Target, the gliding motility-associated protein GldM C-terminal domain-containing protein from Weeksellaceae (possibly a single domain of it): MKSIFFHSRWYLMCLLFFGYTQSFAQLSQNQEGSPAQCTQKLKLISDKMMFTQNRQEKPVKVDIIIDPLSSTIKTILQEPGQKVPSERIYQIKNMNCTVNDNFTFGRVIYSVASNNPDGSFSSGEFLLEATKRGLFFSNTIDPPQDKAIIPITKFEKL

Starting nanobody, numbered sequentially along the chain: QVQLVESGGGLAKPGGSLRLSCVATGTISSKNYMGWYRQAPGKDRELVAEITSDGIANYADSVKGRFTISRDDAKNAVYLQMSDLKSEDTAVYYCNIRMYERILVFGFIREYWGQGTRVTVSS

Here is the predicted structure of the unmutated complex.
């Protein structure tokens, strides 16, 4: 019986993180073995997010800084009317890179975690996916009704 | 903010019983997992039992038929009834809560851990 596997993506995400988030050496080894394009520091820029269920767009200024050598992803989001951008830093625990050199086909999957001020921690999974329609950044944890995708409009190698 | 308060650990003889309790203070989401993990000296922390907000329970093979997990959502509590205790059940037992949360525009699994309660099974 395969009931020990949870049937939703977010339950499975927890099991994978719990089983594989045991050491910094494991994280460093995964990043060192990745293709060169996935070891570069990147800045991803967007001015909106898209919700997949109803195809609505929401204006938001987005900067995402991915730094594989320091094992961090920083997100900076600013909604219209928001005076101070919302910032958050995540630690990359694992990276799976199958994207091509110029980021036009394939994907990079980032397993991430961050410490919270109350002593808890949060874990998630980001997806950077390159398609013929463009480059998209999303979180794979969200259920379908909340799934948002950020179309990347400017991509900088830092 | 969520804090976990554990109780019920202690000394037991083989074949005995203990009941662990964990009460969460603060607000937790309606969709969550509550569970118990344990860590014996010199070993990695391992899952003992977990239960979803829908009441679906999972157990480690080593405790099936001996341990029962339950929850009381009105009290934000999770319990582990341990029966037929064995010396290999000696460990520090940790309460864990995992819940979906949305931070800004992204979903995450937020995890809280208790401080641990010691269970010793010896003759």

All structures and binding effects described here are inferred by computation, not observed in experiments.

## Mutant 1: Y33->I + Y100->R

The pair Y33->I + Y100->R scores above the starting design and becomes the incumbent. Binder position 33, in CDR1, has no steady target contact with either side chain. In CDR3, Y100 lies against target I141 and P143 and hydrogen-bonds to D142, whereas R100 only grazes D142 and P143. Binder F108 picks up target V112. A positive charge may suit the neighborhood of the acidic D142, but the contacts do not clearly explain the gain, and neither edit can be credited alone.

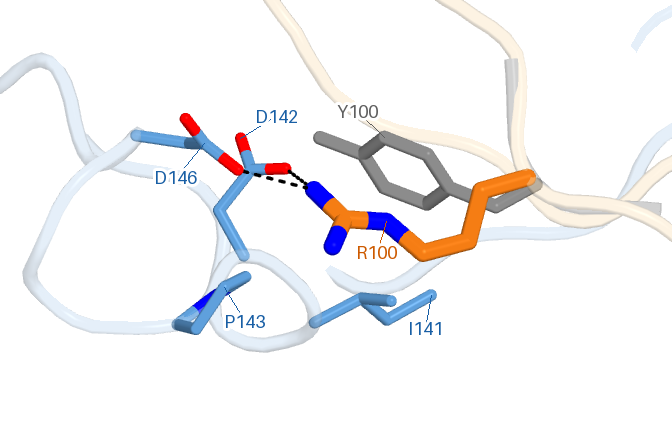
Y100->R near target I141, D142, P143 and D146, with the old side chain in gray, the new one in orange and target residues in blue. In every panel, a dashed line is a polar contact in that particular model; a bond that most other predictions lack is treated as absent in the text.

## Mutant 2: R98->K

R98->K ranks level with the incumbent and is not kept. This CDR3 position stays positively charged, and neither side chain holds a steady contact with the target, although the pose shifts.

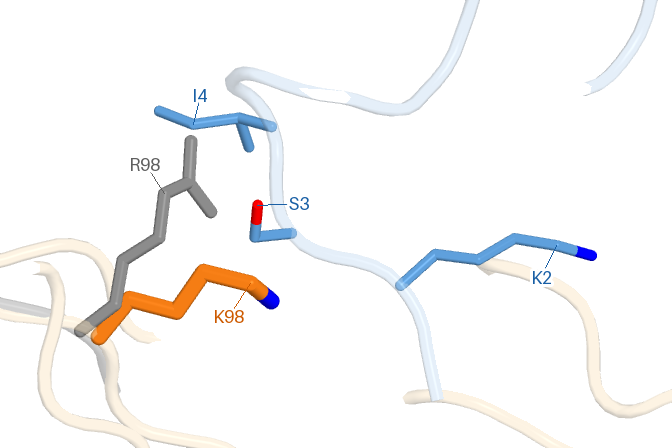
R98->K with target K2, S3 and I4.

## Mutant 3: R98->K + V105->T

The calculation has no real preference between R98->K + V105->T and the incumbent, which stays. Binder K98 again makes no steady contact. In CDR3, V105 rests on target M49 and L77; the similarly shaped but more polar threonine keeps only M49, while binder L104 gains target E87. Since R98->K is neutral alone, the threonine appears to be tolerated too.

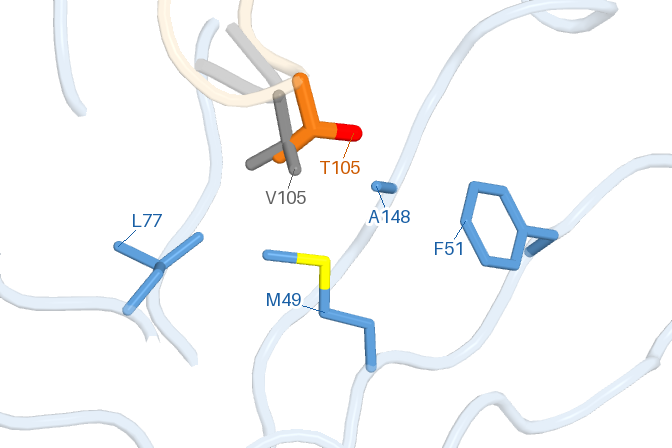
V105->T beside target M49, F51, L77 and A148.

## Mutant 4: N32->E

N32->E leaves the ranking about where it is and is set aside. Neither the amide nor the acid at this CDR1 position engages the target steadily. Elsewhere, binder L104 gains target L77 and binder F106 gains target S138, without a clear benefit.

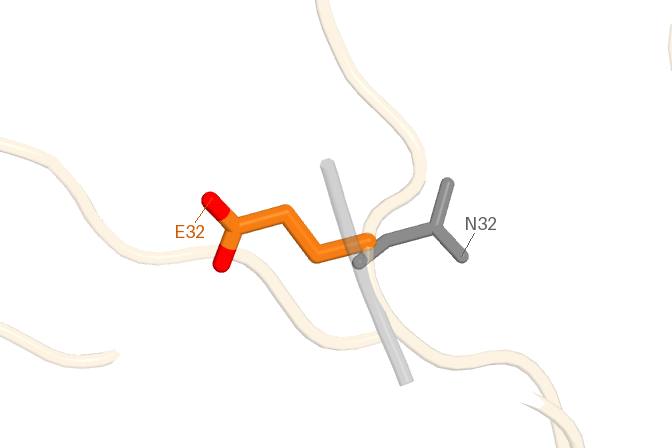
N32->E, with no target residue near enough to be drawn.

## Mutant 5: I103->L

I103->L is expected to neither help nor hurt, so the incumbent stands. Both isomers at this CDR3 position pack against target strand residues R88 and Y90, and binder R110 adds packing on target S120. The site seems to accept an aliphatic side chain with either branching pattern.

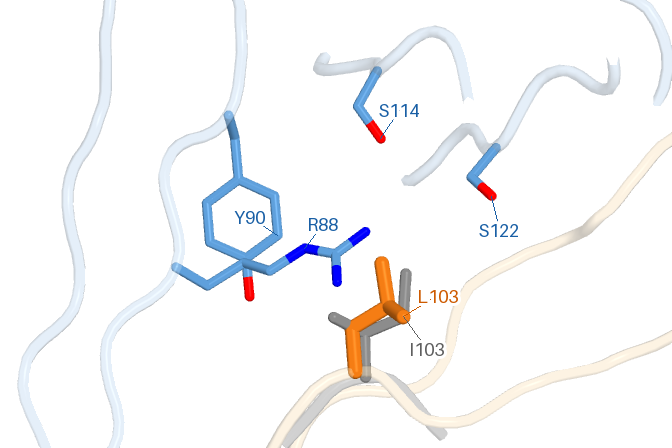
I103->L among target R88, Y90, S114 and S122.

## Mutant 6: F108->L

F108->L scores about the same as the incumbent and is not adopted. The CDR3 phenylalanine covers target Y90, V112, S122, S123, G124 and F126; the smaller leucine lets go of V112 and G124.

The pose shifts. Binder E101 gains a salt bridge to target R88, and binder R102 and L104 reach target D146 and M49, while binder L104, V105 and F106 lose target S86, L77 and N139, respectively. These exchanges may offset one another, leaving a smaller hydrophobic residue adequate here.

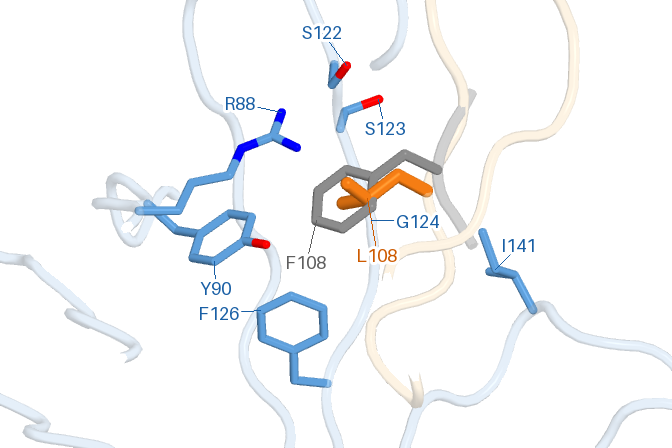
F108->L against target R88, Y90, S122, S123, G124, F126 and I141.

## Mutant 7: V105->M

With V105->M the predicted binding is essentially unchanged, and valine stays. The longer methionine keeps target M49 and trades L77 for K58. Binder L104 gains target E87, and binder F108 loses target V112. Together with the threonine result, this suggests that position 105 is fairly permissive.

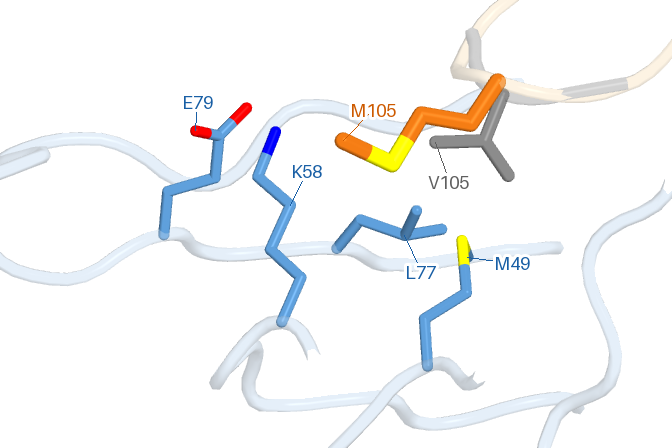
V105->M near target M49, K58, L77 and E79.

## Mutant 8: G107->P

G107->P is favored by the calculation and joins the incumbent. The CDR3 glycine makes backbone hydrogen bonds to target N139 and D142. Proline has no backbone NH to donate, and instead packs its ring against N139, I141 and D142. In the shifted pose, binder L104 moves from target S86 to T75 and L77, and binder V105 moves from target L77 to A148.

The added packing, perhaps with a stiffer loop, plausibly outweighs the lost hydrogen bonds.

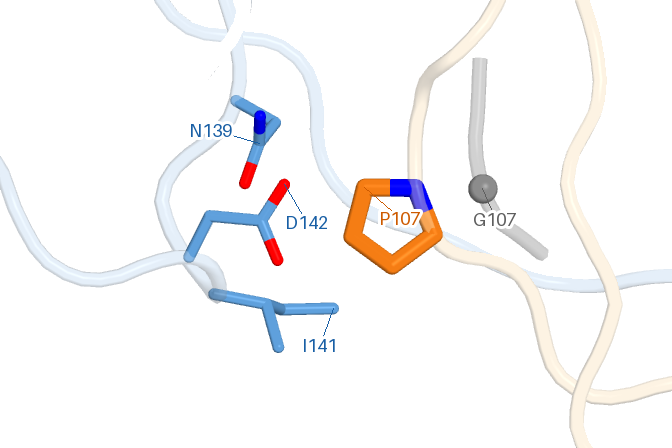
G107->P next to target N139, I141 and D142.

## Mutant 9: R102->S

R102->S ranks far worse than the incumbent and is dropped. The CDR3 arginine forms a salt bridge with target D142, which a short, neutral serine cannot replace. The mutant cannot be placed on the target with confidence, so its contacts are unknown. A reasonable inference is that the charge pair helps anchor the loop.

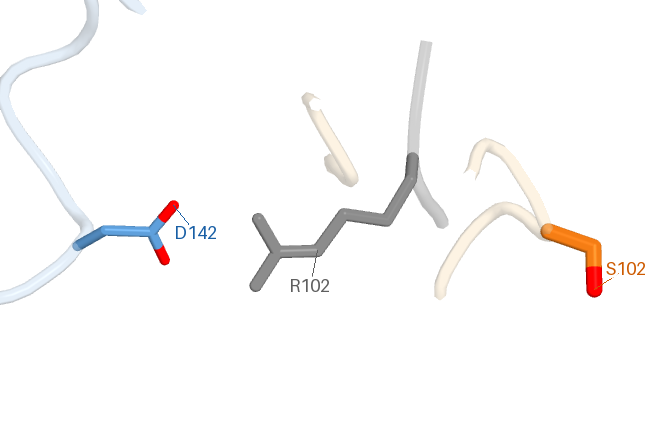
R102->S near target D142, with the mutant laid onto the earlier design's pose.

## Mutant 10: P107->Y + I109->T

P107->Y + I109->T is expected to be a weaker binder than the incumbent, and neither edit is kept. Where proline packs on target N139, I141 and D142, tyrosine makes a backbone hydrogen bond to N139, lies along I141, D142, P143 and D146, and hydrogen-bonds to D146. At CDR3 position 109, threonine preserves the backbone pairing with target S123.

The pose shifts, and binder R102 loses its salt bridge to target D142. Binder L104 swaps target T75 for S86, binder V105 leaves target A148, and binder R100 gains target P143. The broken salt bridge may be the main cost, but this mutant cannot separate the two edits.

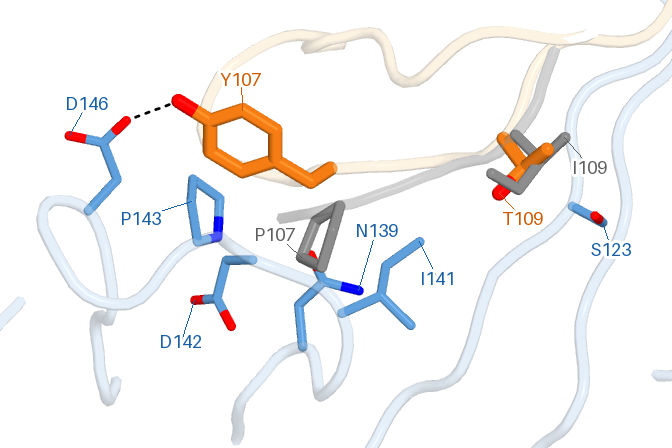
P107->Y + I109->T with target S123, N139, I141, D142, P143 and D146.

## Mutant 11: L104->M

L104->M scores on a par with the incumbent, which is retained. The CDR3 leucine touches target T75 and L77, and the flexible methionine spreads further, onto I76, S86, E87 and R88. As the pose adjusts, binder F106 loses target A148 and binder Y112 loses packing on target D118. The wider footprint may simply be paid for elsewhere.

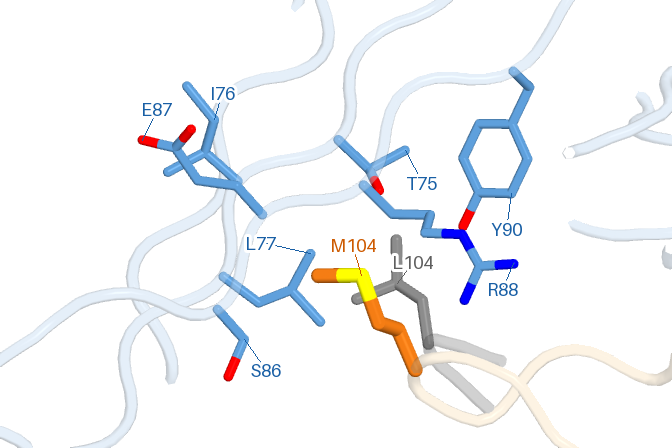
L104->M among target T75, I76, L77, S86, E87, R88 and Y90, with the old binder laid onto the new pose.

## Mutant 12: N32->E

N32->E, now made with P107 in place, ranks better than the incumbent and is carried forward. Binder N32 has no steady contact, and E32 only brushes Y11 in a target helix. The pose shifts: binder framework residue V2 gains packing and a backbone-to-backbone hydrogen bond with target D118, and binder R102 packs on target W10.

The benefit probably comes from this rearrangement more than from the glutamate's own contact. The same edit is neutral in mutant 4, so its effect appears to depend on the background.

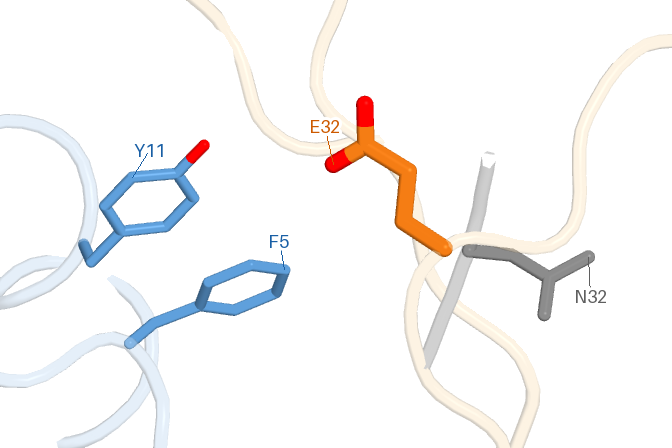
N32->E near target F5 and Y11, with the old binder laid onto the new pose.

## Mutant 13: E32->N + P107->D

The calculation strongly disfavors E32->N + P107->D, and the incumbent is unchanged. Binder position 32 loses its faint touch on target Y11. At 107, aspartate restores backbone hydrogen bonds to target N139 and D142, but gives up proline's packing on W10, N139 and I141 and puts a negative charge beside D142.

In the new pose, binder V2 leaves target D118, binder R100 trades target W10 for a hydrogen bond to the I141 backbone, and binder I109 gains target I141. Charge repulsion plausibly adds to the cost of undoing N32->E, though the aspartate is not tested alone.

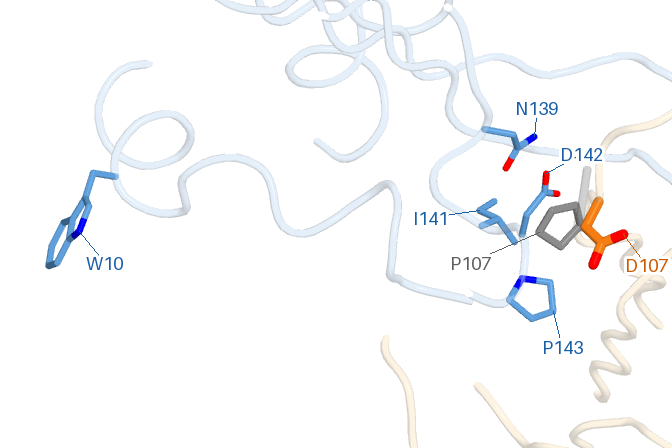
P107->D beside target W10, N139, I141, D142 and P143.

## Mutant 14: I33->R

I33->R scores below the incumbent and is discarded. By this stage binder I33 packs on target F5, whereas arginine finds no steady partner. The pose moves, separating binder V2 from target D118 and binder R100 from target W10. A long, charged side chain seems a poor substitute for this nonpolar contact.

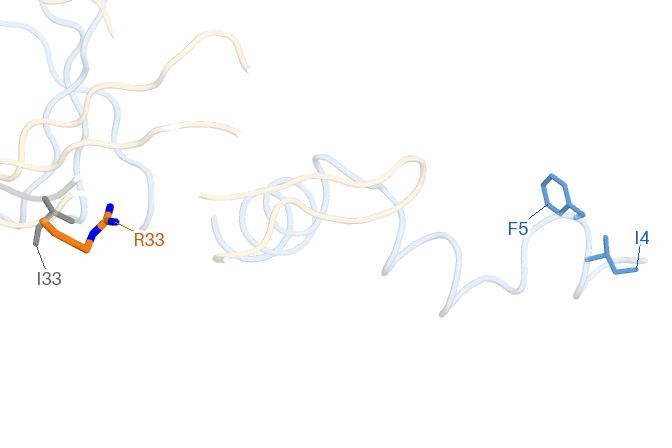
I33->R near target I4 and F5.

## Mutant 15: I33->V

No appreciable change in rank follows from I33->V, and isoleucine is retained. Binder V33 still packs on target F5, suggesting that a slightly smaller branched hydrophobic residue is enough.

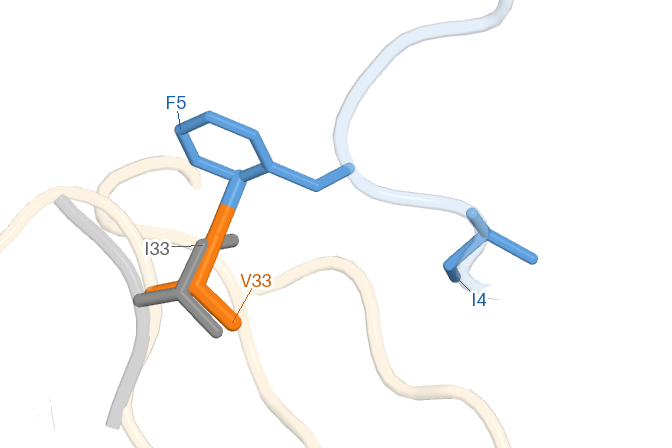
I33->V near target I4 and F5.

## Mutant 16: P107->Y

P107->Y on its own is expected to hurt greatly and is not kept. As in mutant 10, tyrosine makes a backbone hydrogen bond to target N139 and extends across I141, D142 and P143 to hydrogen-bond with D146. It lacks proline's contact with target W10.

With the pose shifted, binder R100 and R102 also lose W10 and binder V2 loses packing on target D118, while binder L104 and F106 gain target S86 and T75, respectively. The bulky ring probably disturbs the loop's fit at a cost its new contacts cannot repay.

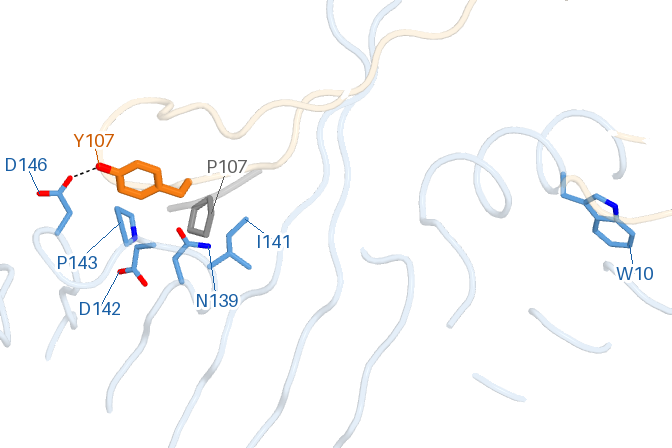
P107->Y with target W10, N139, I141, D142, P143 and D146.

## Final design and what the predictions favor

The best design is mutant 12, carrying N32->E + Y33->I + Y100->R + G107->P. It ranks far better than the start, and its predicted interface is confident.

Final sequence: QVQLVESGGGLAKPGGSLRLSCVATGTISSKEIMGWYRQAPGKDRELVAEITSDGIANYADSVKGRFTISRDDAKNAVYLQMSDLKSEDTAVYYCNIRMRERILVFPFIREYWGQGTRVTVSS

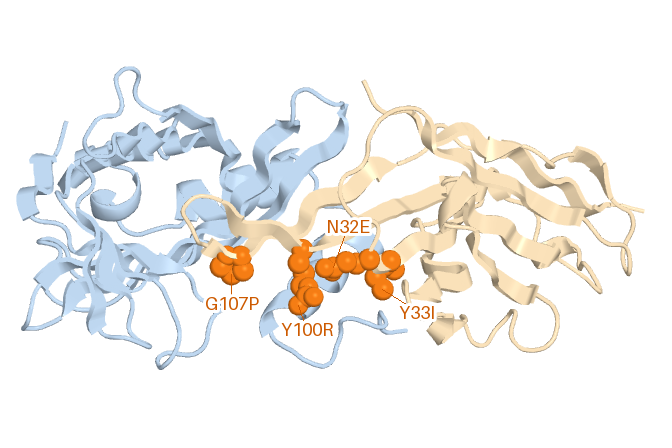
The whole final complex, with the target in pale blue, the binder in pale orange and side chains that differ from the start as orange spheres.

The predictions favor an interface carried mainly by CDR3. Binder F106 sits against target F126, F137 and I150, and binder F108 against target Y90, V112 and F126. Binder I109 and E111 pair their backbones with target S123 and F121, and binder R102 and R110 form salt bridges with target D142 and D118. Of these positions, 106, 110 and 111 are never edited, so their roles rest on the modelled structure alone. The final pose also engages the target's N-terminal stretch, with binder I33 on F5, binder E50 on S3 and I4, and binder R100, R102, P107 and I109 around W10.

The clearest predicted preferences are arginine at binder position 102, a compact proline at 107, and a branched hydrophobic residue at 33. Glutamate at 32 helps once P107 is present. There is more latitude at 103, 104 and 108, where the hydrophobic swaps tried are neutral, and at 105, which accepts valine, threonine or methionine.

The calculations argue against serine at binder position 102, arginine at 33, tyrosine at 107, and probably an acid at 107 next to target D142. Extra contacts at one residue bring no predicted gain when the rest of the loop loses its fit.